# Reading a minibinder interface on a bacterial Roadblock/LAMTOR2 domain protein, swap by swap

The binder covers a patch where one of the target's helices lies beside one of its strands. The middle is mostly nonpolar, with leucines from both elements and a methionine on the strand. Acidic residues sit around it, so the patch calls for greasy side chains in the center and well-placed positive or hydrogen-bonding groups at the rim. The target is a Roadblock/LAMTOR2 domain-containing protein from bacteria, and the binder is a 66-residue minibinder.

All structures and outcomes here are computed, not measured.

Target sequence: MGGRDPVHLFDKLTANSPFLGAVVLDAQGLVLAGSLDLGEARAELLGAILNTAVAEARRTTELLGLGAWDGLLMDCADATLHVSALDDETVVLLAAGTDAPAGWIVRTAERARELARSFMEVTT

Starting binder sequence: RLKRIIIPHSKGDPKKVSKEAIDEVVDLLKDSYEPGTTIIIAPKGDEDNSIEITKTGKDSFDVKIN

Predicted starting complex, target first:
């Protein structure tokens, strides 16, 4: 279980409340790095995030002429999810408890994207 | 249960977005979310300058430009 295991990429960043974990996802919803505890609905939720919410957010900013899509924040009943663009085909998903301040989530998501970028550069 | 989606944007002025563009977005979103869900499009770091789209029924939406 060395320090190079991609499942632990976000362990320090998300070690404390209110964070529940973070993952790097490819275009098919495959977890490339990180870990996330969303319970039994995890695969369906990740698929829905990629195929519906992210696609619609990208199209929305395009239709409104408001620049490139940079990310989105989703308030759910049990969690707050932040999705940020890593490249054309990959995203970083960060999950936090519903009591987490939005500013903390956004800053942590920025750090997660930085870690993911460094990880992807080393492994490519 | 999804309550709210916030889409930050990096360029442009939400107040200058045409009604036709907003209608296209509503059409894009019409089948995706439960009534009560709010979609907020706002400048990164300036949420006071936003477009709010709330799904109020199966085929109905309220749009607010702040």
């Amino acid at each position: 279980m060395g320090g190079r295991d991609p499942v632990h990429l976000f362990d320090k960043l998300t070690a404390n409340s209110p964070f529940l974990g973070a993952v790097v996802l490819d275009a098919q919803g495959l977890v490339l790095a990180g870990s996330l505890d969303l319970g039994e609905a995890r695969a369906e939720l990740l698929g829905a995030i990629l195929n519906t919410a992210v696609a619609e957010a990208r199209r929305t900013t395009e239709l409104l002429g408001l620049g490139a899509w940079d990310g989105l924040l989703m308030d759910c009943a049990d969690a707050t999810l932040h999705v940020s663009a890593l490249d054309d085909e990959t995203v970083v998903l960060l999950a936090a408890g519903t009591d987490a301040p939005a500013g903390w989530i956004v800053r942590t998501a920025e750090r997660a994207r930085e870690l993911a970028r460094s990880f992807m550069e080393v492994t490519t | 249960r999804l309550k709210r989606i916030i889409i930050p944007h990096s360029k442009g002025d939400p107040k200058k977005v045409s009604k036709e563009a907003i209608d296209e977005v509503v059409d894009l979103l019409k089948d995706s979310y439960e009534p009560g869900t709010t979609i907020i499009i706002a400048p990164k770091g300036d949420e006071d300058n936003s477009i709010e789209i709330t799904k109020t029924g199966k085929d109905s939406f309220d749009v607010k430009i702040n």

On the target, the helix offers E56, A57, R59, T60, L63 and L64, the strand runs from D70 to D75, and L66 sits in the loop between them. The binder lays its first strand (roughly positions 4 to 9) along the target's strand, and its first helix supplies V17's neighbors A21, E24, V25, L28 and L29 against the target's helix. Each variant below is compared with the working design, meaning the best one so far.

## The K44 loop, beside D70

The first variant is K44E. It is less likely to bind than the starting design, by the model. K44 sits in a binder loop, where its positive charge forms a salt bridge with the target's D70, although the target's R113, also positive, is close by. E44 makes no steady contact with the target. The binder's I5 picks up packing on L72, but that doesn't rescue the prediction. The likely reason, as an inference, is charge: an acid next to acidic D70 swaps attraction for repulsion. K44 stays.

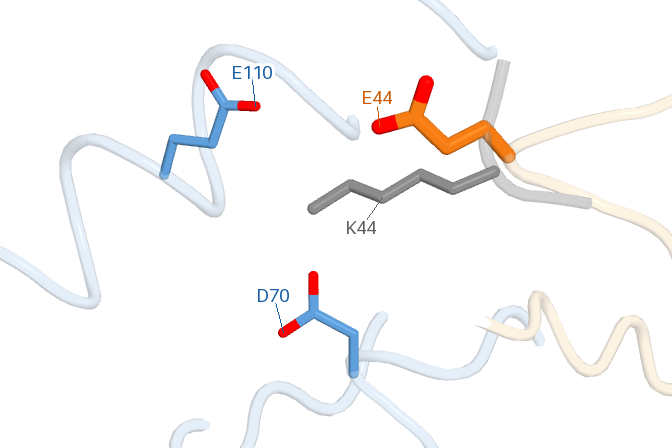
Close-up of K44E, with the old side chain in gray, the new one in orange and the target's D70 and E110 in blue. The close-ups each come from a single predicted structure, whose polar contacts are dashed; the discussion ignores those that don't recur across predictions.

## The first strand and its flanks, along L66 to D75

Next comes K3I, at the loop leading into the binder's first strand. By the model, this variant is more likely to bind, and I3 is carried forward. K3 touches the target only through its backbone, which hydrogen-bonds to D75. I3 instead rests its side chain on M74. The whole pose shifts as well: L2's backbone takes over a hydrogen bond with D75, R4's backbone moves from D75 to L73, and R1 loses its backbone bond with A77. A nonpolar side chain suits M74 better than a lysine does, which probably helps, though the shift makes the gain hard to pin on that one contact.

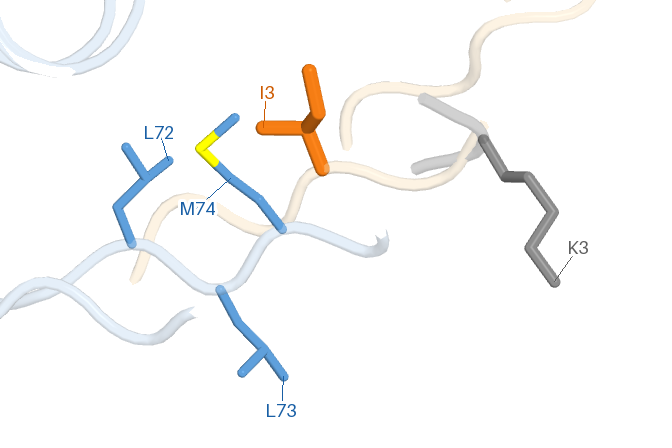
Close-up of K3I, with the old binder laid onto the new pose and the target's L72, L73 and M74 drawn.

The next variant joins two swaps on the strand, I5K + P8L. The model rates it more likely to bind than the working design, and both swaps are kept. I5 packs on the target's A57 and T60, while P8 makes only slight contact with L66, A68 and D70. After another shift in pose, K5 lies against D75 and its backbone hydrogen-bonds there, while L8 takes over the place on the helix, packing on A57, T60 and T61 and also on L72. I6 now packs on L72 and M74. The chemistry looks sensible at both positions, with a positive charge near an acid and a leucine on a largely nonpolar patch, but the swaps arrive together and can't be credited separately.

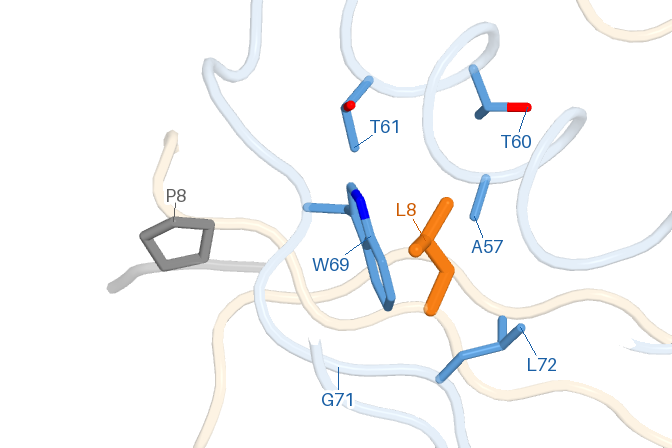
Close-up of P8L, with the old binder laid onto the new pose and the target's A57, T60, T61, W69, G71 and L72 drawn.

I6L changes the branching of a nonpolar side chain in the middle of the strand. Its predicted binding is about the same, so I6 stays. Both I6 and L6 pack on L72 and M74. The one loss is elsewhere, where the binder's K11 no longer packs on A68. Two side chains of equal size and similar greasiness seem, by inference, interchangeable here.

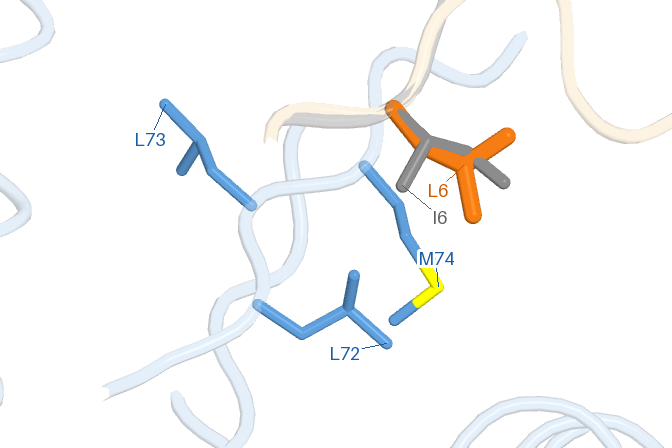
Close-up of I6L, with the target's L72, L73 and M74 drawn.

S10V sits in the loop just after the strand. The variant is more likely to bind, by the model, and V10 joins the working design. Both side chains pack on L66, so the list of contacts at this position doesn't change. What changes is the character of the contact: serine brings a polar hydroxyl to a leucine, while valine brings only hydrocarbon, and that is the probable source of the gain. Around it, I41 moves its packing from T60 to L64, and K11 lets go of A68.

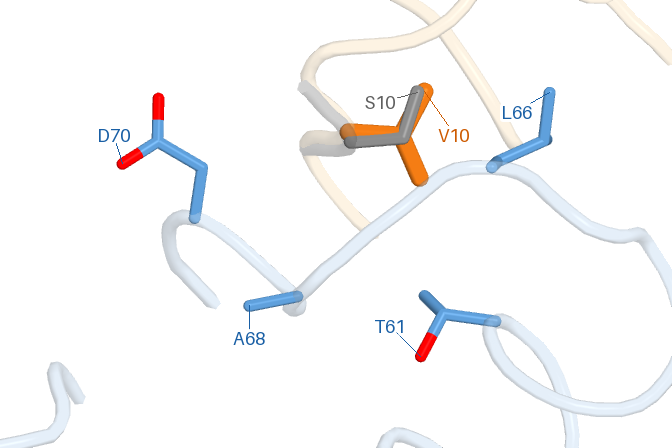
Close-up of S10V, with the target's T61, L66, A68 and D70 drawn.

I3K + V10T puts more polar side chains at both ends of this stretch. By the model, it is less likely to bind, and neither swap is kept. K3 loses the packing on M74 and makes only a glancing contact with D75, and R4's backbone gives up its hydrogen bond with D75. T10 still packs on L66. The visible damage is around position 3, but the swaps aren't tested apart. The inference that fits is that both spots prefer a nonpolar side chain.

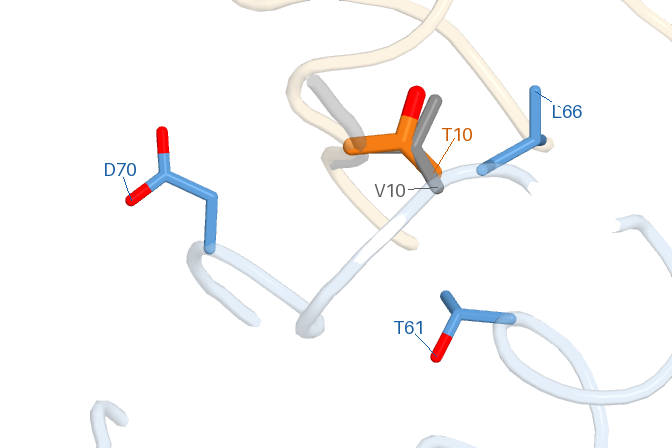
Close-up of V10T, with the target's T61, L66 and D70 drawn.

L8E + L28F pairs a strand position with one on the binder's first helix. This variant is predicted less likely to bind, and L8 and L28 remain. E8 still packs on A57, T60 and L72, and it even gains a hydrogen bond to T61. F28 keeps R59 and L63 and adds E56. Nearby, however, H9 and K44 both lose contacts with D70. A likely cause is the cost of placing a charged group against a mostly nonpolar patch, which one new hydrogen bond may not repay. F28's share in the result is unknown.

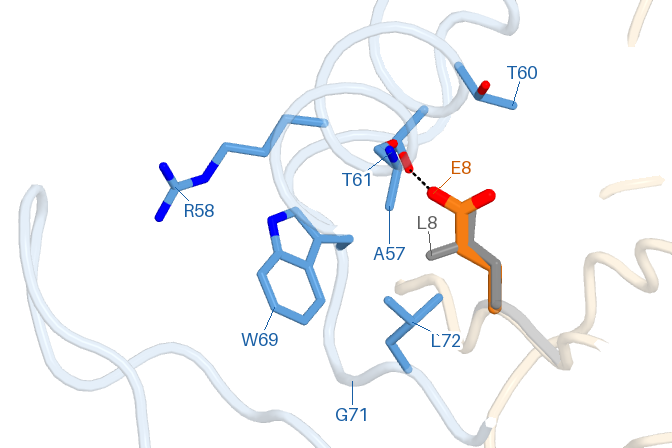
Close-up of L8E, with the target's A57, R58, T60, T61, W69, G71 and L72 drawn.

R1K + I3R works at the very start of the chain. The model makes it less likely to bind, so R1 and I3 stay. Position 1 has no steady contact with the target before or after. R3 leaves M74 and only grazes D75 and C76. R4's backbone loses its bond with D75, and further along, H9's packing on D70 and K44's hydrogen bond to D70's backbone disappear too. Arginine's positive charge might be expected to please D75, yet the prediction is worse. The loss of nonpolar contact with M74 is the likelier explanation, though R1K comes along with it.

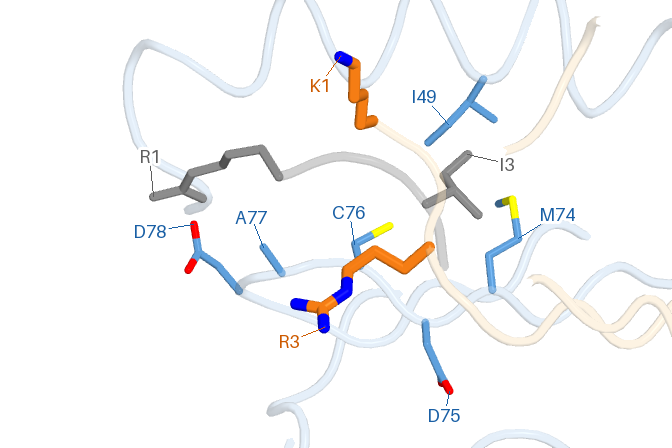
Close-up of I3R and R1K, with the target's I49, M74, D75, C76, A77 and D78 drawn.

## The first helix, and positions away from the target

A21S is on the binder's first helix, facing the target's L64. Predicted binding is about the same, and A21 is kept. Both residues pack on L64, and no other contact changes. Alanine and serine are both small, so the added hydroxyl seems to be tolerated here.

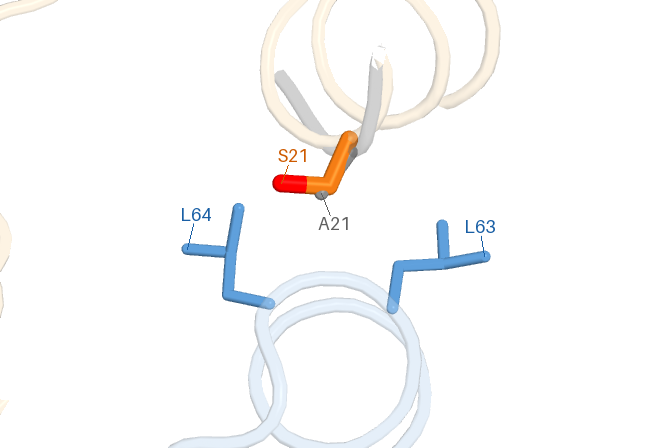
Close-up of A21S, with the target's L63 and L64 drawn.

I3Q + L29W combines the N-terminal loop with the far end of that helix. The variant is less likely to bind, by the model, and both swaps are dropped. Q3 gives up M74 for a faint contact with D75, and R4's backbone again loses its bond with D75. L29 packs on E56, whereas W29 turns to T60, packing there and hydrogen-bonding to it. Glutamine is polar but uncharged, so a mismatch of polarity with M74, more than charge, could be the trouble at position 3. W29 may also contribute.

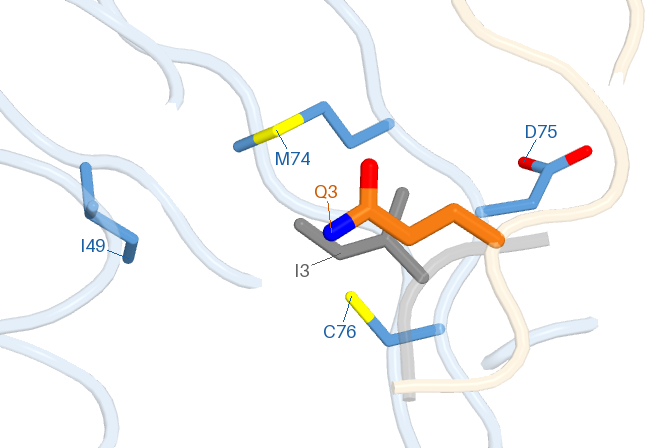
Close-up of I3Q, with the target's I49, M74, D75 and C76 drawn.

D48S lies in a binder loop that has no steady contact with the target. Its predicted binding is about the same, and D48 stays. S48 doesn't touch the target either. L8 loses its packing on T61, with no visible effect on the outcome.

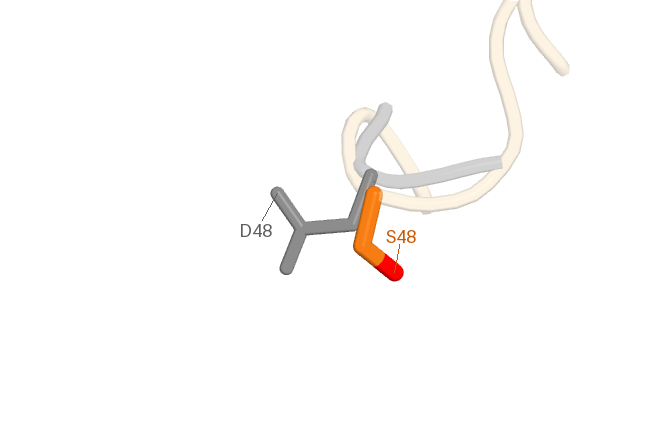
Close-up of D48S, with no target residue close enough to be drawn.

T54I, on the binder's third strand, also has no steady contact before or after. The model sees this variant as about equally likely to bind, and T54 remains. With no target side chain to meet, a more nonpolar residue has nothing to gain at the interface.

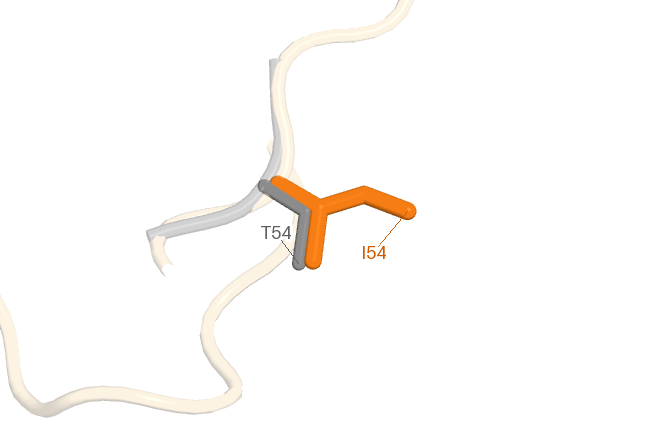
Close-up of T54I, with no target residue close enough to be drawn.

## Strand and helix, where they meet the target's core

R4Q + L8F returns to the first strand. It is less likely to bind than the working design, by the model, so R4 and L8 are retained. Q4 keeps the hydrogen bond with D75, as expected for a bond made by the backbone. F8 packs on E56, A57 and T60 but no longer on T61 or L72. There are gains too: K11's backbone bonds with L66, and I41 packs on T60. The larger aromatic ring may suit this spot less well than leucine, but the loss of R4's charge can't be ruled out as the cause.

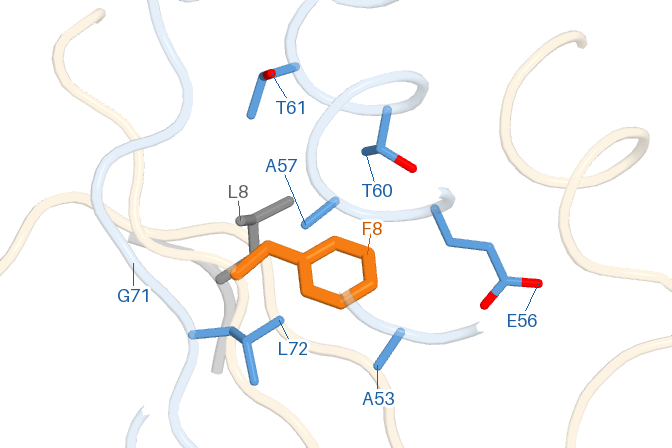
Close-up of L8F, with the target's A53, E56, A57, T60, T61, G71 and L72 drawn.

V25I adds a single carbon on the binder's first helix. The prediction is that this variant is less likely to bind, and V25 stays. Valine and isoleucine pack on the same three residues, T60, L63 and L64. The differences are in the neighbors: L8 loses T61, A21 loses L64, and K44 loses its hydrogen bond to D70's backbone. The extra bulk may disturb a close fit, which is an inference from those losses.

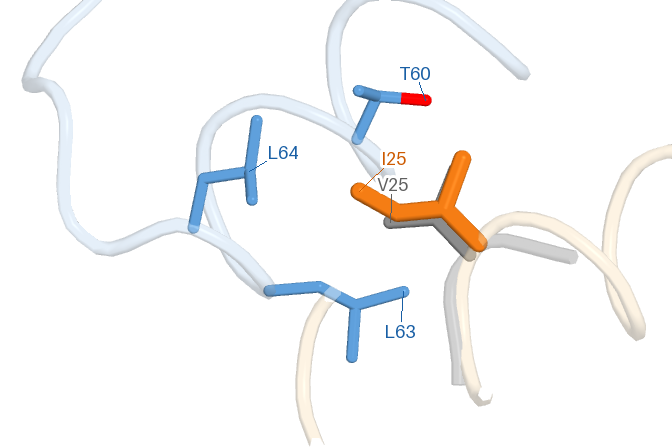
Close-up of V25I, with the target's T60, L63 and L64 drawn.

I7F + S32G pairs a strand residue with one in the loop after the helix. By the model, the variant is less likely to bind, and neither swap is carried forward. F7 does just what I7 does, packing on L73 and hydrogen-bonding with it through the backbone. S32 hydrogen-bonds to E56, while G32, with no side chain to offer, has no steady contact. That lost bond is the only visible change, so it is the natural suspect, but I7F isn't cleared.

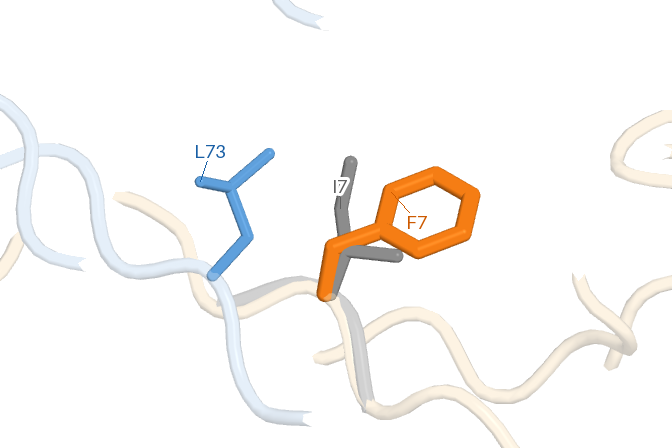
Close-up of I7F, with the target's L73 drawn.

G57S is in a binder loop away from the target. Predicted binding is about the same, and G57 is kept. Neither residue has a steady contact, and nothing else at the interface changes.

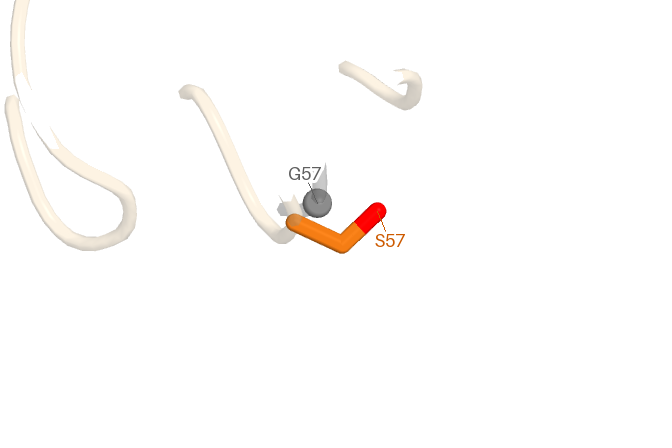
Close-up of G57S, with no target residue close enough to be drawn.

I6F puts an aromatic ring in the middle of the first strand. The variant is less likely to bind, by the model, and I6 stays. I6 packs on M74, and F6 packs on both L72 and M74. On contacts alone this looks like an improvement, so the contacts don't explain the result.

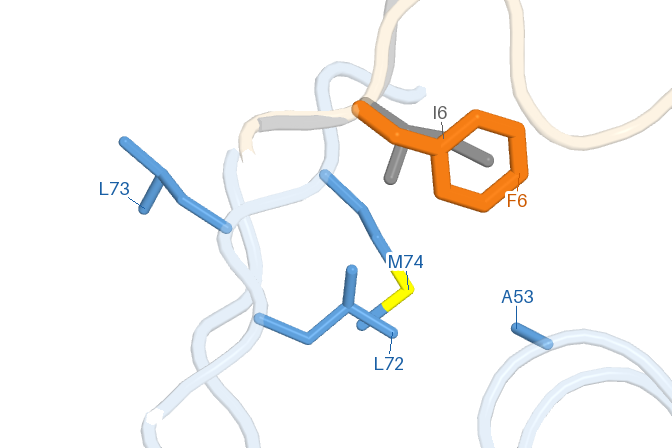
Close-up of I6F, with the target's A53, L72, L73 and M74 drawn.

## What this target wants from a binder

The best design overall is the one carrying K3I, I5K, P8L and S10V. By the model, it is far more likely to bind than the starting design, and its interface is predicted with confidence.

Final binder sequence: RLIRKIILHVKGDPKKVSKEAIDEVVDLLKDSYEPGTTIIIAPKGDEDNSIEITKTGKDSFDVKIN

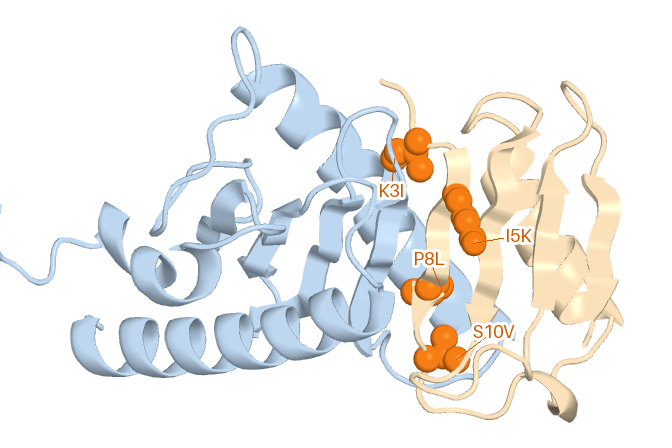
The whole final complex, with the target in pale blue, the binder in pale orange and the side chains that differ from the start as orange spheres.

The predictions favor a first strand that alternates its jobs. Position 3 wants a nonpolar side chain on M74: isoleucine beats lysine there as a single swap, and lysine, arginine and glutamine each appear in a weaker variant later, always with a partner swap. Position 5 suits lysine beside D75, and position 8 suits leucine against A57, T60, T61 and L72, though those two gains came together. Glutamate and phenylalanine at position 8 both appear in weaker pairs. Position 6 accepts isoleucine or leucine but not phenylalanine, and position 10 favors valine over serine on L66.

On the helix, position 25 favors valine over the slightly larger isoleucine, while position 21 takes alanine or serine. At the rim, position 44 needs a positive charge to meet D70 and, in the final design, E110. S32 and Y33 both hydrogen-bond to E56, and keeping S32 seems prudent, though it was only tested alongside I7F.

What to avoid is an acid facing D70, polar side chains over M74, and the assumption that more contacts mean better binding, since E8 and F6 both gain a contact in variants that are predicted to be weaker. Positions 48, 54 and 57 don't touch the target, and the single swaps tried there leave predicted binding about the same.